Fitting an antibody to a Streptomyces anti-sigma factor kinase

The surface this antibody covers is a short stretch of helix, the loop that follows it, and the neighboring strands. It offers aromatic rings and small hydrophobic side chains, with a few polar and charged groups among them. The target is an anti-sigma regulatory factor Ser/Thr protein kinase from Streptomyces, possibly just one domain of it, and the binder is an antibody Fv.

Target sequence: MSTKWSRAFPGLLEQVPEARYFVAALLQGWSGVDDAQLVVGELAANAVKHTRSGAPGGSFHVTVVFRDGRVRVVVADQGGGGGPRSAPSATRTRAAGGSSSWSGIPRSGAPPCP

Starting binder: VH: QVQLQQSGAELVKPGASVKLSCKASGYDFTSMSMYWVKQRPGQGLEWIGEINPSKGKTNFNEKFKSKATLTVDKSSSTAYMQLSSLTSEDSAVYYCTRGMPPSYWGQGTLVTVSA VL: DIQMTQSPASLSVSVGETVTITCRASENIRDFLAWYQQKQGKSPQLLVYAATNLADGVPSRFSGSGSGTQYSLKINSLQSEDFGSYYCQHLRITPFTFGGGTKLEIK

This is the structural model for those sequences.
Amino acid sequence: MSTKWSRAFPGLLEQVPEARYFVAALLQGWSGVDDAQLVVGELAANAVKHTRSGAPGGSFHVTVVFRDGRVRVVVADQGGGGGPRSAPSATRTRAAGGSSSWSGIPRSGAPPCP
Amino acid sequence: QVQLQQSGAELVKPGASVKLSCKASGYDFTSMSMYWVKQRPGQGLEWIGEINPSKGKTNFNEKFKSKATLTVDKSSSTAYMQLSSLTSEDSAVYYCTRGMPPSYWGQGTLVTVSA
Amino acid sequence: DIQMTQSPASLSVSVGETVTITCRASENIRDFLAWYQQKQGKSPQLLVYAATNLADGVPSRFSGSGSGTQYSLKINSLQSEDFGSYYCQHLRITPFTFGGGTKLEIK
């Protein structure tokens, strides 16, 4: 079973702390929450600074997927700029047309969820 | 499969303590907080508190802060809740449930406090 | 602490009716709201998470809605297996308190 949360944010740098808060509040109790906050802050700032998400009326979307101790954070942007930057310890991808993601890895090596 | 297996029913006297267990399997025990929930007969659910198994950090509903003590044993993937100074108000079913979202629940442990 | 006010406390309805259960939070909980069903003698089961998302295996006659401080669970075309108790819970900031519950009884 998985849980998925999504929220849109105005494409403003002052919304980057709000994206960090959204992720932190959602992932209370997960061992990787500090890493997730750092990563979403970086991805959101990149969306605002380097894509059309930062243009007047622009936005970015944060999606958090949680499944059995594993977390994926996706930031979707409106494109038109430089690529997003990876978190120091996490897998990162960017699809054409404006999304970036990060996956947290369980610390103890528990079996993957089916 | 994720499973939370709770210890069996307890019949205890007022003033005593009881320690309930919740054994987790099917996931990385240290990756998620464990929550504890109280339900008195015919009544609603009350959130007692949580424990982060990796560092043992706890948060409590203030109502239960002096009543409940939460611990974990990482080597056995087991969470514990000790209830102290028992009174009839503590007679309830107690559930453990895995963190956010609480989508996996133990079967519950009935505690009956009777003289 | 964030207080959750759930209404109604009980509801007597017939199979096939549509019901709505509401929860009000004492402050903005930003859609961090879950709904649970509990059958008598059983553990609670997750129905809805993040205010609007159905948990796996939950029938589509259930839906969650709302934002801010006001949230609802709707059950369309009630079935006999839907009778039981329902609870909301906020997941914004500890303590993660529950609503008082709604007992759904057959009329």

All structures and outcomes here come from computation, and none from experiment. Numbering runs sequentially along each chain. Binder residues carry a VH or VL label, and the rest belong to the target. Each mutant is built on, and compared with, the best design so far, which I call the baseline.

1. For VH S31G/VL D56F, the predicted verdict is destabilizing for binding. In the baseline, VH S31 in CDR-H1 makes a backbone-to-backbone hydrogen bond with the target's own S31, while VL D56 in CDR-L2 only grazes M1 and S2. The mutant has no reliable pose, so its contacts can't be read. Glycine might make the loop too flexible, but either substitution could be responsible.

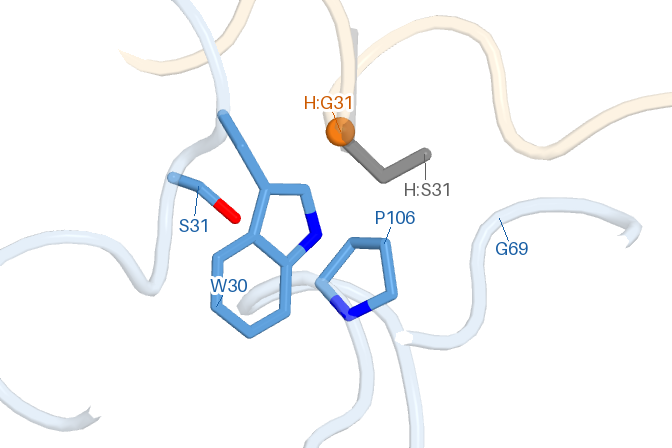
VH S31G near target W30, S31, G69 and P106, with the old side chain in gray, the new one in orange and target residues in blue. The close-ups each come from a single predicted structure, whose polar contacts are dashed; some don't hold up in repeat predictions, and the text doesn't count them.

2. With VH S31L/VL R30M, the binder is predicted to be looser than the baseline. Leucine puts a greasy side chain in place of a small polar one. Methionine removes the charge of VL R30 in CDR-L1, which forms a salt bridge with E18 and rests on Y21. Losing that bridge is a plausible cost, though the pose is again too uncertain to tell.

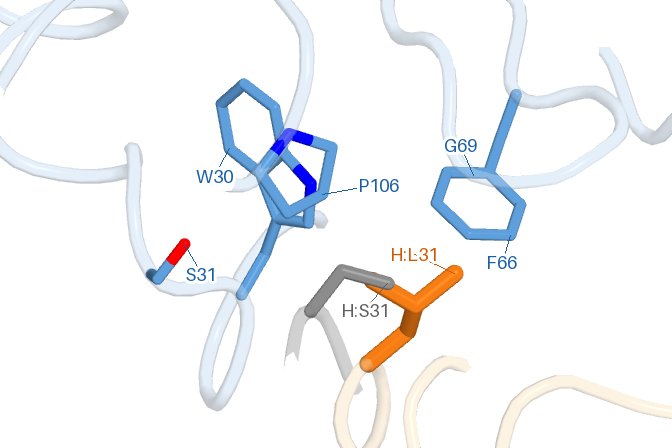
VH S31L beside target W30, S31, F66, G69 and P106.

3. I'd call VH S31D/VL F32Y a predicted loser for binding the target. VL F32 in CDR-L1 lies against F22, A25 and L26, a hydrophobic patch where a tyrosine hydroxyl may be unwelcome. No trustworthy pose emerges to check this. These three mutants all replace VH S31, which casts suspicion on that change without isolating it, and the starting design remains the baseline.

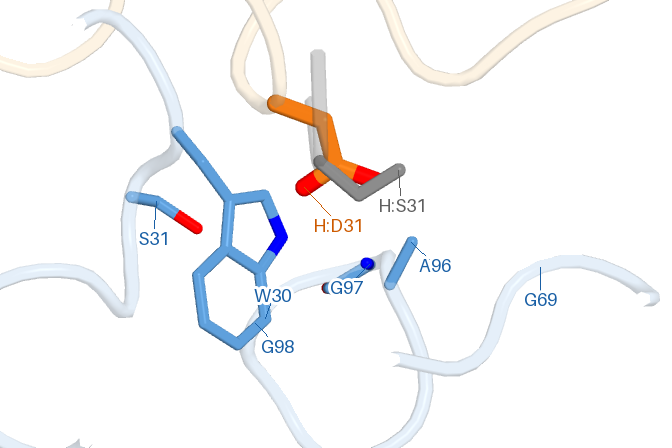
VH S31D with target W30, S31, G69 and the A96 to G98 stretch.

4. VH S33V/G99A appears beneficial to predicted binding and becomes the baseline. Valine keeps what serine had in CDR-H1: a backbone hydrogen bond with G29 and packing against it. In CDR-H3, alanine brushes Q28 where glycine had no steady contact, while VH M100 stops packing on Q28. Such small shifts don't explain the gain. Both substitutions restrict the backbone, so they may steady the loops.

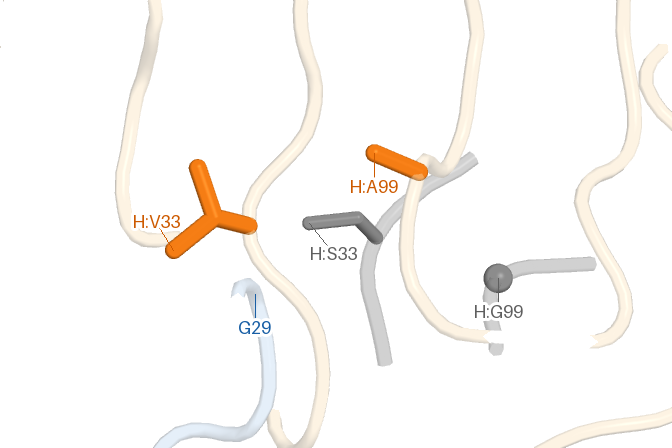
VH S33V/G99A next to target G29.

5. For VL Y49F, the computed verdict is destabilizing for binding. This framework tyrosine hydrogen-bonds to W5, on a target strand, and packs against both W5 and L26. Phenylalanine still leans on W5 but loses the bond and the L26 contact. Since only the hydroxyl is removed, that group probably helps hold the ring in place.

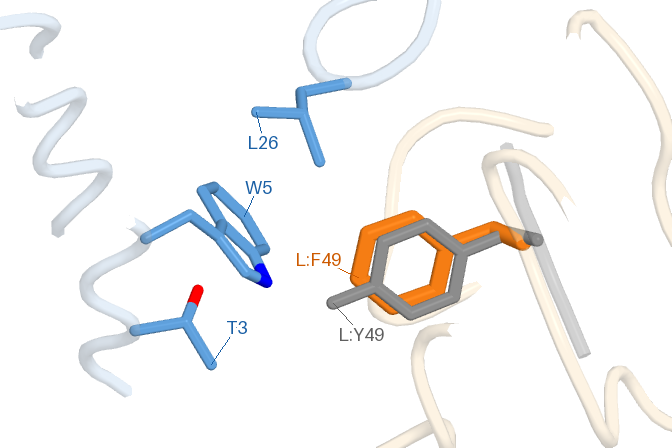
VL Y49F among target T3, W5 and L26.

6. With VH M32F, the binder is predicted to be tighter, and this mutant takes over as the baseline. Old and new side chains both sit against W30 and F66, but a rigid ring plausibly suits these aromatic partners better than a flexible methionine. Nearby, VH A99 gains packing on G29 and VH M100 on Q28, and VL D31 forms a salt bridge with R7. In exchange, VH S31 loses its P106 contact and one of its hydrogen bonds to target S31, and VL L91 stops packing on Q28.

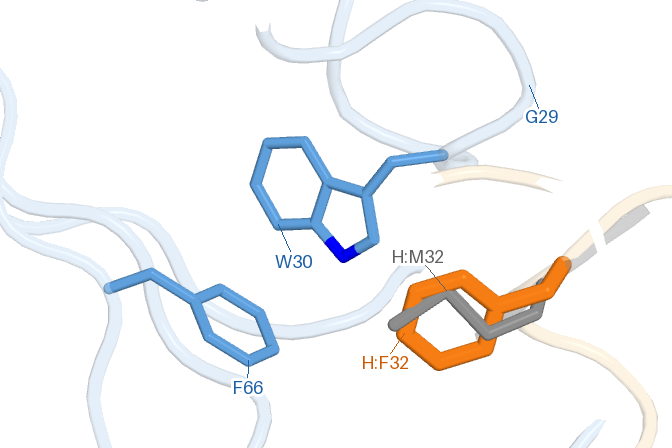
VH M32F beside target G29, W30 and F66.

7. I'd call VL L91F a predicted loser for binding. The leucine in CDR-L3 makes a backbone hydrogen bond to Q28, which phenylalanine trades for packing on the same residue. VH M100 and VL F32 both lose their packing on Q28, and VH A99 comes off G29. The ring seems to fit poorly where several antibody loops meet the target's loop.

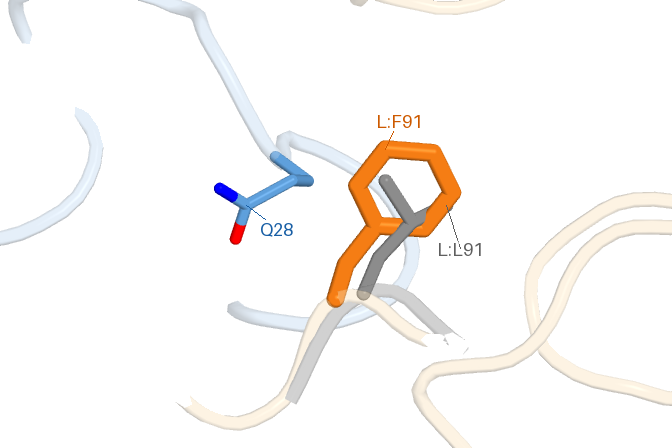
VL L91F next to target Q28.

8. VH S31M/M100I appears strongly detrimental to predicted binding. VH M100 in CDR-H3 nestles against L27, Q28, W30 and F66 and shares a backbone hydrogen bond with Q28. Isoleucine keeps most of that packing and adds G29, but gives up Q28, bond included. VH M31 keeps the backbone pairing with target S31, adds another bond to it, and reaches G69 and P106. Elsewhere, VL R92 gains Y21, while VH A99 loses G29 and VL F32 loses Q28. This mixed picture doesn't account for so large a drop, and either substitution could be to blame.

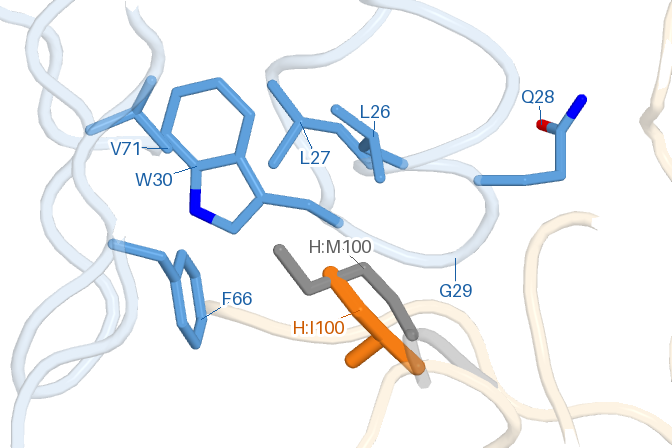
VH M100I surrounded by target L26 to W30, F66 and V71.

9. For VL A50P/D56S, the predicted verdict is destabilizing for binding. VL A50 in CDR-L2 fits against A25 and L26 on the helix, whereas proline only skims T3 and W5. The whole pose shifts, breaking the salt bridge between VL R30 and E18 and pulling VH M100 and VL F32 off Q28. VL position 56 hardly reaches M1 with either residue, so I suspect the proline, whose ring constrains the backbone.

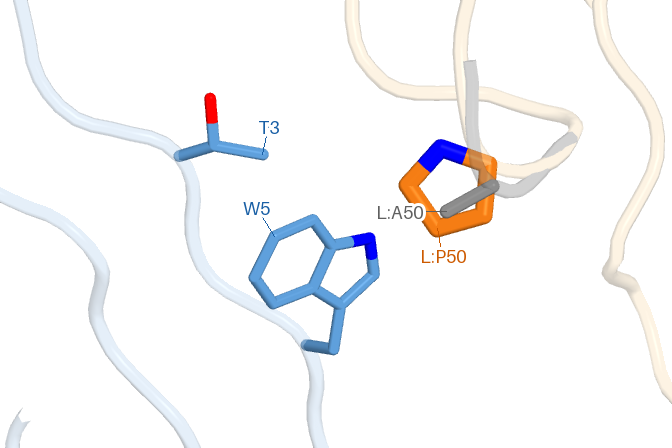
VL A50P near target T3 and W5, with the old binder overlaid on the new pose.

10. With VH M100F/VL R92Y, the binder is expected to be tighter, and both substitutions enter the baseline. VH F100 packs on L27, G29, W30 and F66. In CDR-L3, VL Y92 settles against Y21, which arginine only grazed. VH S31 regains its extra hydrogen bond and VL L91 its packing on Q28, while the E18 salt bridge and the contacts of VH A99 with G29 and VL F32 with Q28 go. Notably, VH F100 has the same partners as the isoleucine in mutant 8 and also lacks the Q28 bond, so that bond looks dispensable. Aromatic rings meeting aromatic rings may explain the gain, though the credit can't be divided.

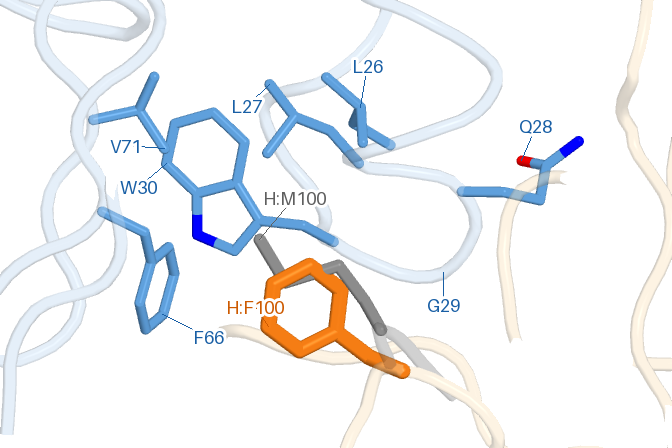
VH M100F among target L26 to W30, F66 and V71.

11. I'd call VH V33D/P101H a predicted winner for binding, and it becomes the baseline. VH P101 in CDR-H3 has no steady contact, but histidine packs on W5 and hydrogen-bonds to the backbone of L26. Its ring is both flat and polar, which suits such a spot. Aspartate holds G29 just as valine did, and packing on G29 passes from VH F100 to VH A99. The new contacts point toward histidine as the source of the gain, but it isn't tried alone.

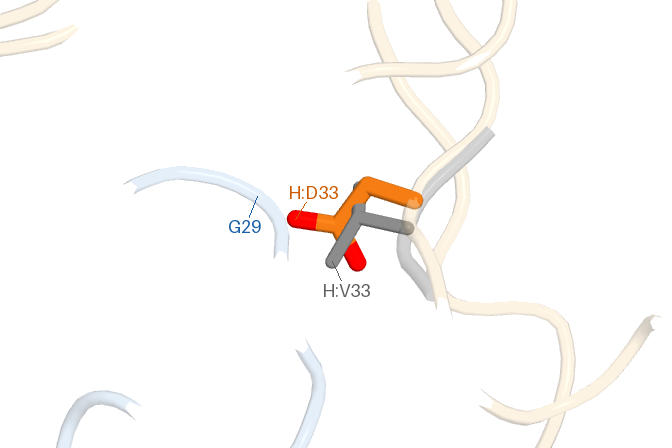
VH V33D beside target G29.

12. VL R30Y appears strongly detrimental to predicted binding. Arginine and tyrosine both rest on Y21, and the only other change is that VH S31 picks up P106, so the contacts leave the result unexplained. The salt bridge to E18 is already absent from the baseline, although the positive charge may still attract that glutamate from a distance.

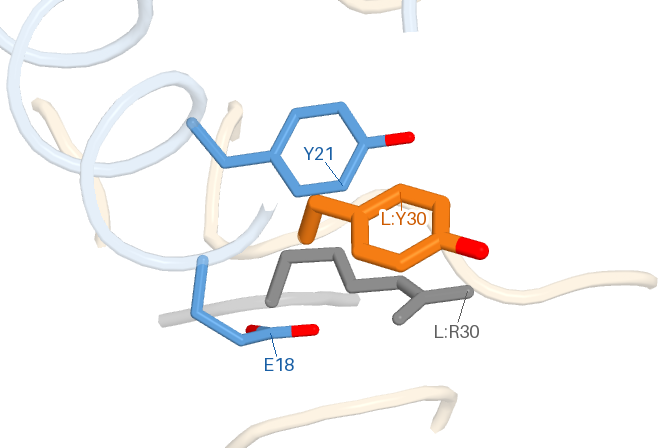
VL R30Y with target E18 and Y21.

13. For VL F32L/L91I, the computed verdict is strongly destabilizing for binding. VL F32 spans Y21, A24 and A25 on the helix, while leucine reaches only A25. Isoleucine at VL 91 loses the hydrogen bond to Q28 and keeps just a glancing contact. VL A50 also comes away from A25 and L26. New packing by VH F100 on L26 and VL D56 on M1 apparently can't make up for VL's reduced hold on the helix.

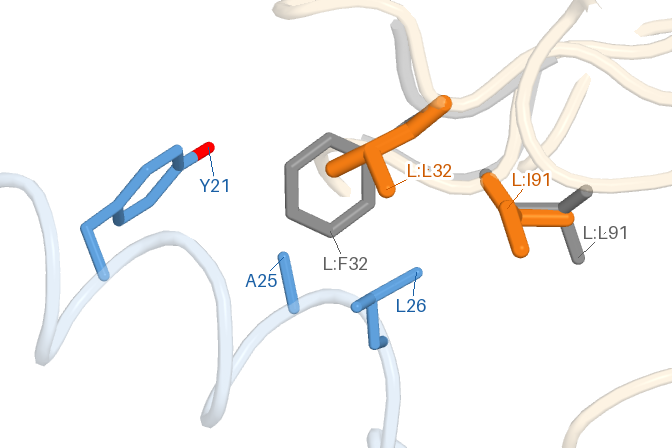
VL F32L/L91I near target Y21, A25 and L26, with the old binder overlaid on the new pose.

14. With VH D33L/VL Y92R, the binder is predicted to be looser than the baseline. Leucine keeps the backbone bond with G29 but packs on target S31 instead, unlike the more compact serine, valine and aspartate. VH A99 loses G29 too, though VH F100 gains Q28 and G29. Back at VL 92, arginine hardly touches Y21. That fits a useful role for the tyrosine, with the leucine as a possible second cause.

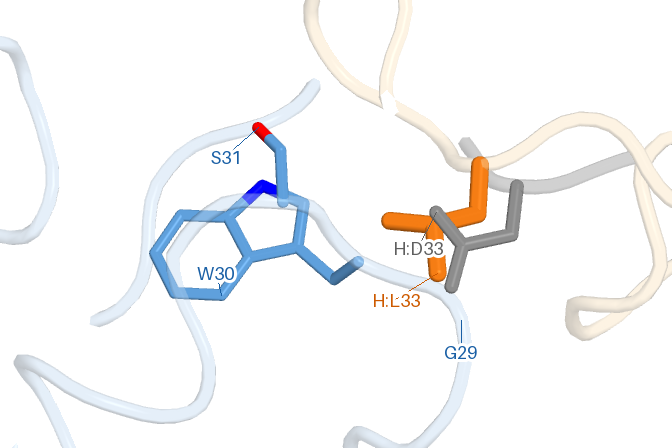
VH D33L beside target G29, W30 and S31.

15. I'd call VL R30G a heavy loser for predicted binding. Without a side chain, the position loses its contact with Y21, and VL L91 loses both its hydrogen bond and its packing with Q28. Since tyrosine also fares badly here, filling the space seems insufficient. Arginine's combination of reach and charge may be what counts.

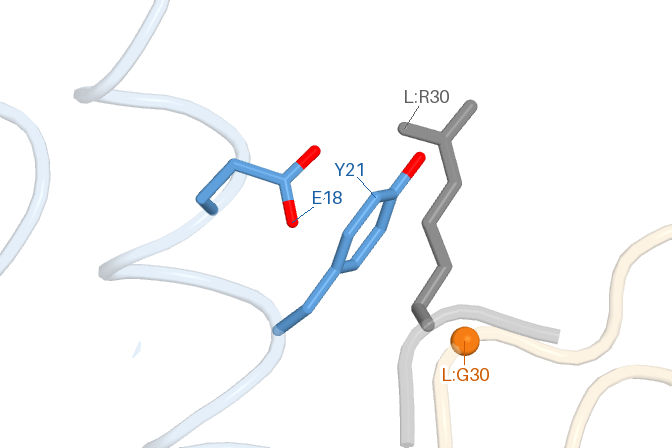
VL R30G with target E18 and Y21.

The best design overall is mutant 11, carrying VH M32F/S33D/G99A/M100F/P101H and VL R92Y. Its predicted binding is far better than that of the starting design, and its interface is modelled with confidence.

Final binder: VH: QVQLQQSGAELVKPGASVKLSCKASGYDFTSFDMYWVKQRPGQGLEWIGEINPSKGKTNFNEKFKSKATLTVDKSSSTAYMQLSSLTSEDSAVYYCTRAFHPSYWGQGTLVTVSA VL: DIQMTQSPASLSVSVGETVTITCRASENIRDFLAWYQQKQGKSPQLLVYAATNLADGVPSRFSGSGSGTQYSLKINSLQSEDFGSYYCQHLYITPFTFGGGTKLEIK

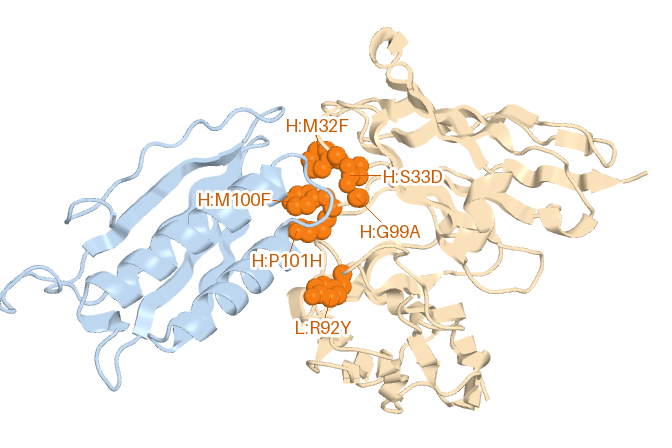
The whole final complex, with the target in pale blue, the binder in pale orange and the side chains that differ from the start as orange spheres.

So what does this target want? Around W30, the predictions favor phenylalanine at VH 32 and VH 100, the latter also reaching L27 and F66, although only VH M32F is shown to help on its own. Along the loop, they favor serine at VH 31 and compact residues at VH 33 and VH 99, with backbone hydrogen bonds to target S31 and G29. VL L91 holds Q28. At W5, they favor rings that can also hydrogen-bond, namely VL Y49 and VH H101, with VL D31 pairing with R7 nearby. On the helix, the preferred set is VL R30, F32 and Y92 around Y21, plus a small VL A50 against A25 and L26.

The clearest things to avoid are replacing VL R30, removing the hydroxyl of VL Y49 and putting phenylalanine at VL 91. Paired substitutions also argue, less directly, against changing VH S31 or VL F32, and against leucine at VH 33, isoleucine at VH 100 or VL 91, and proline at VL 50.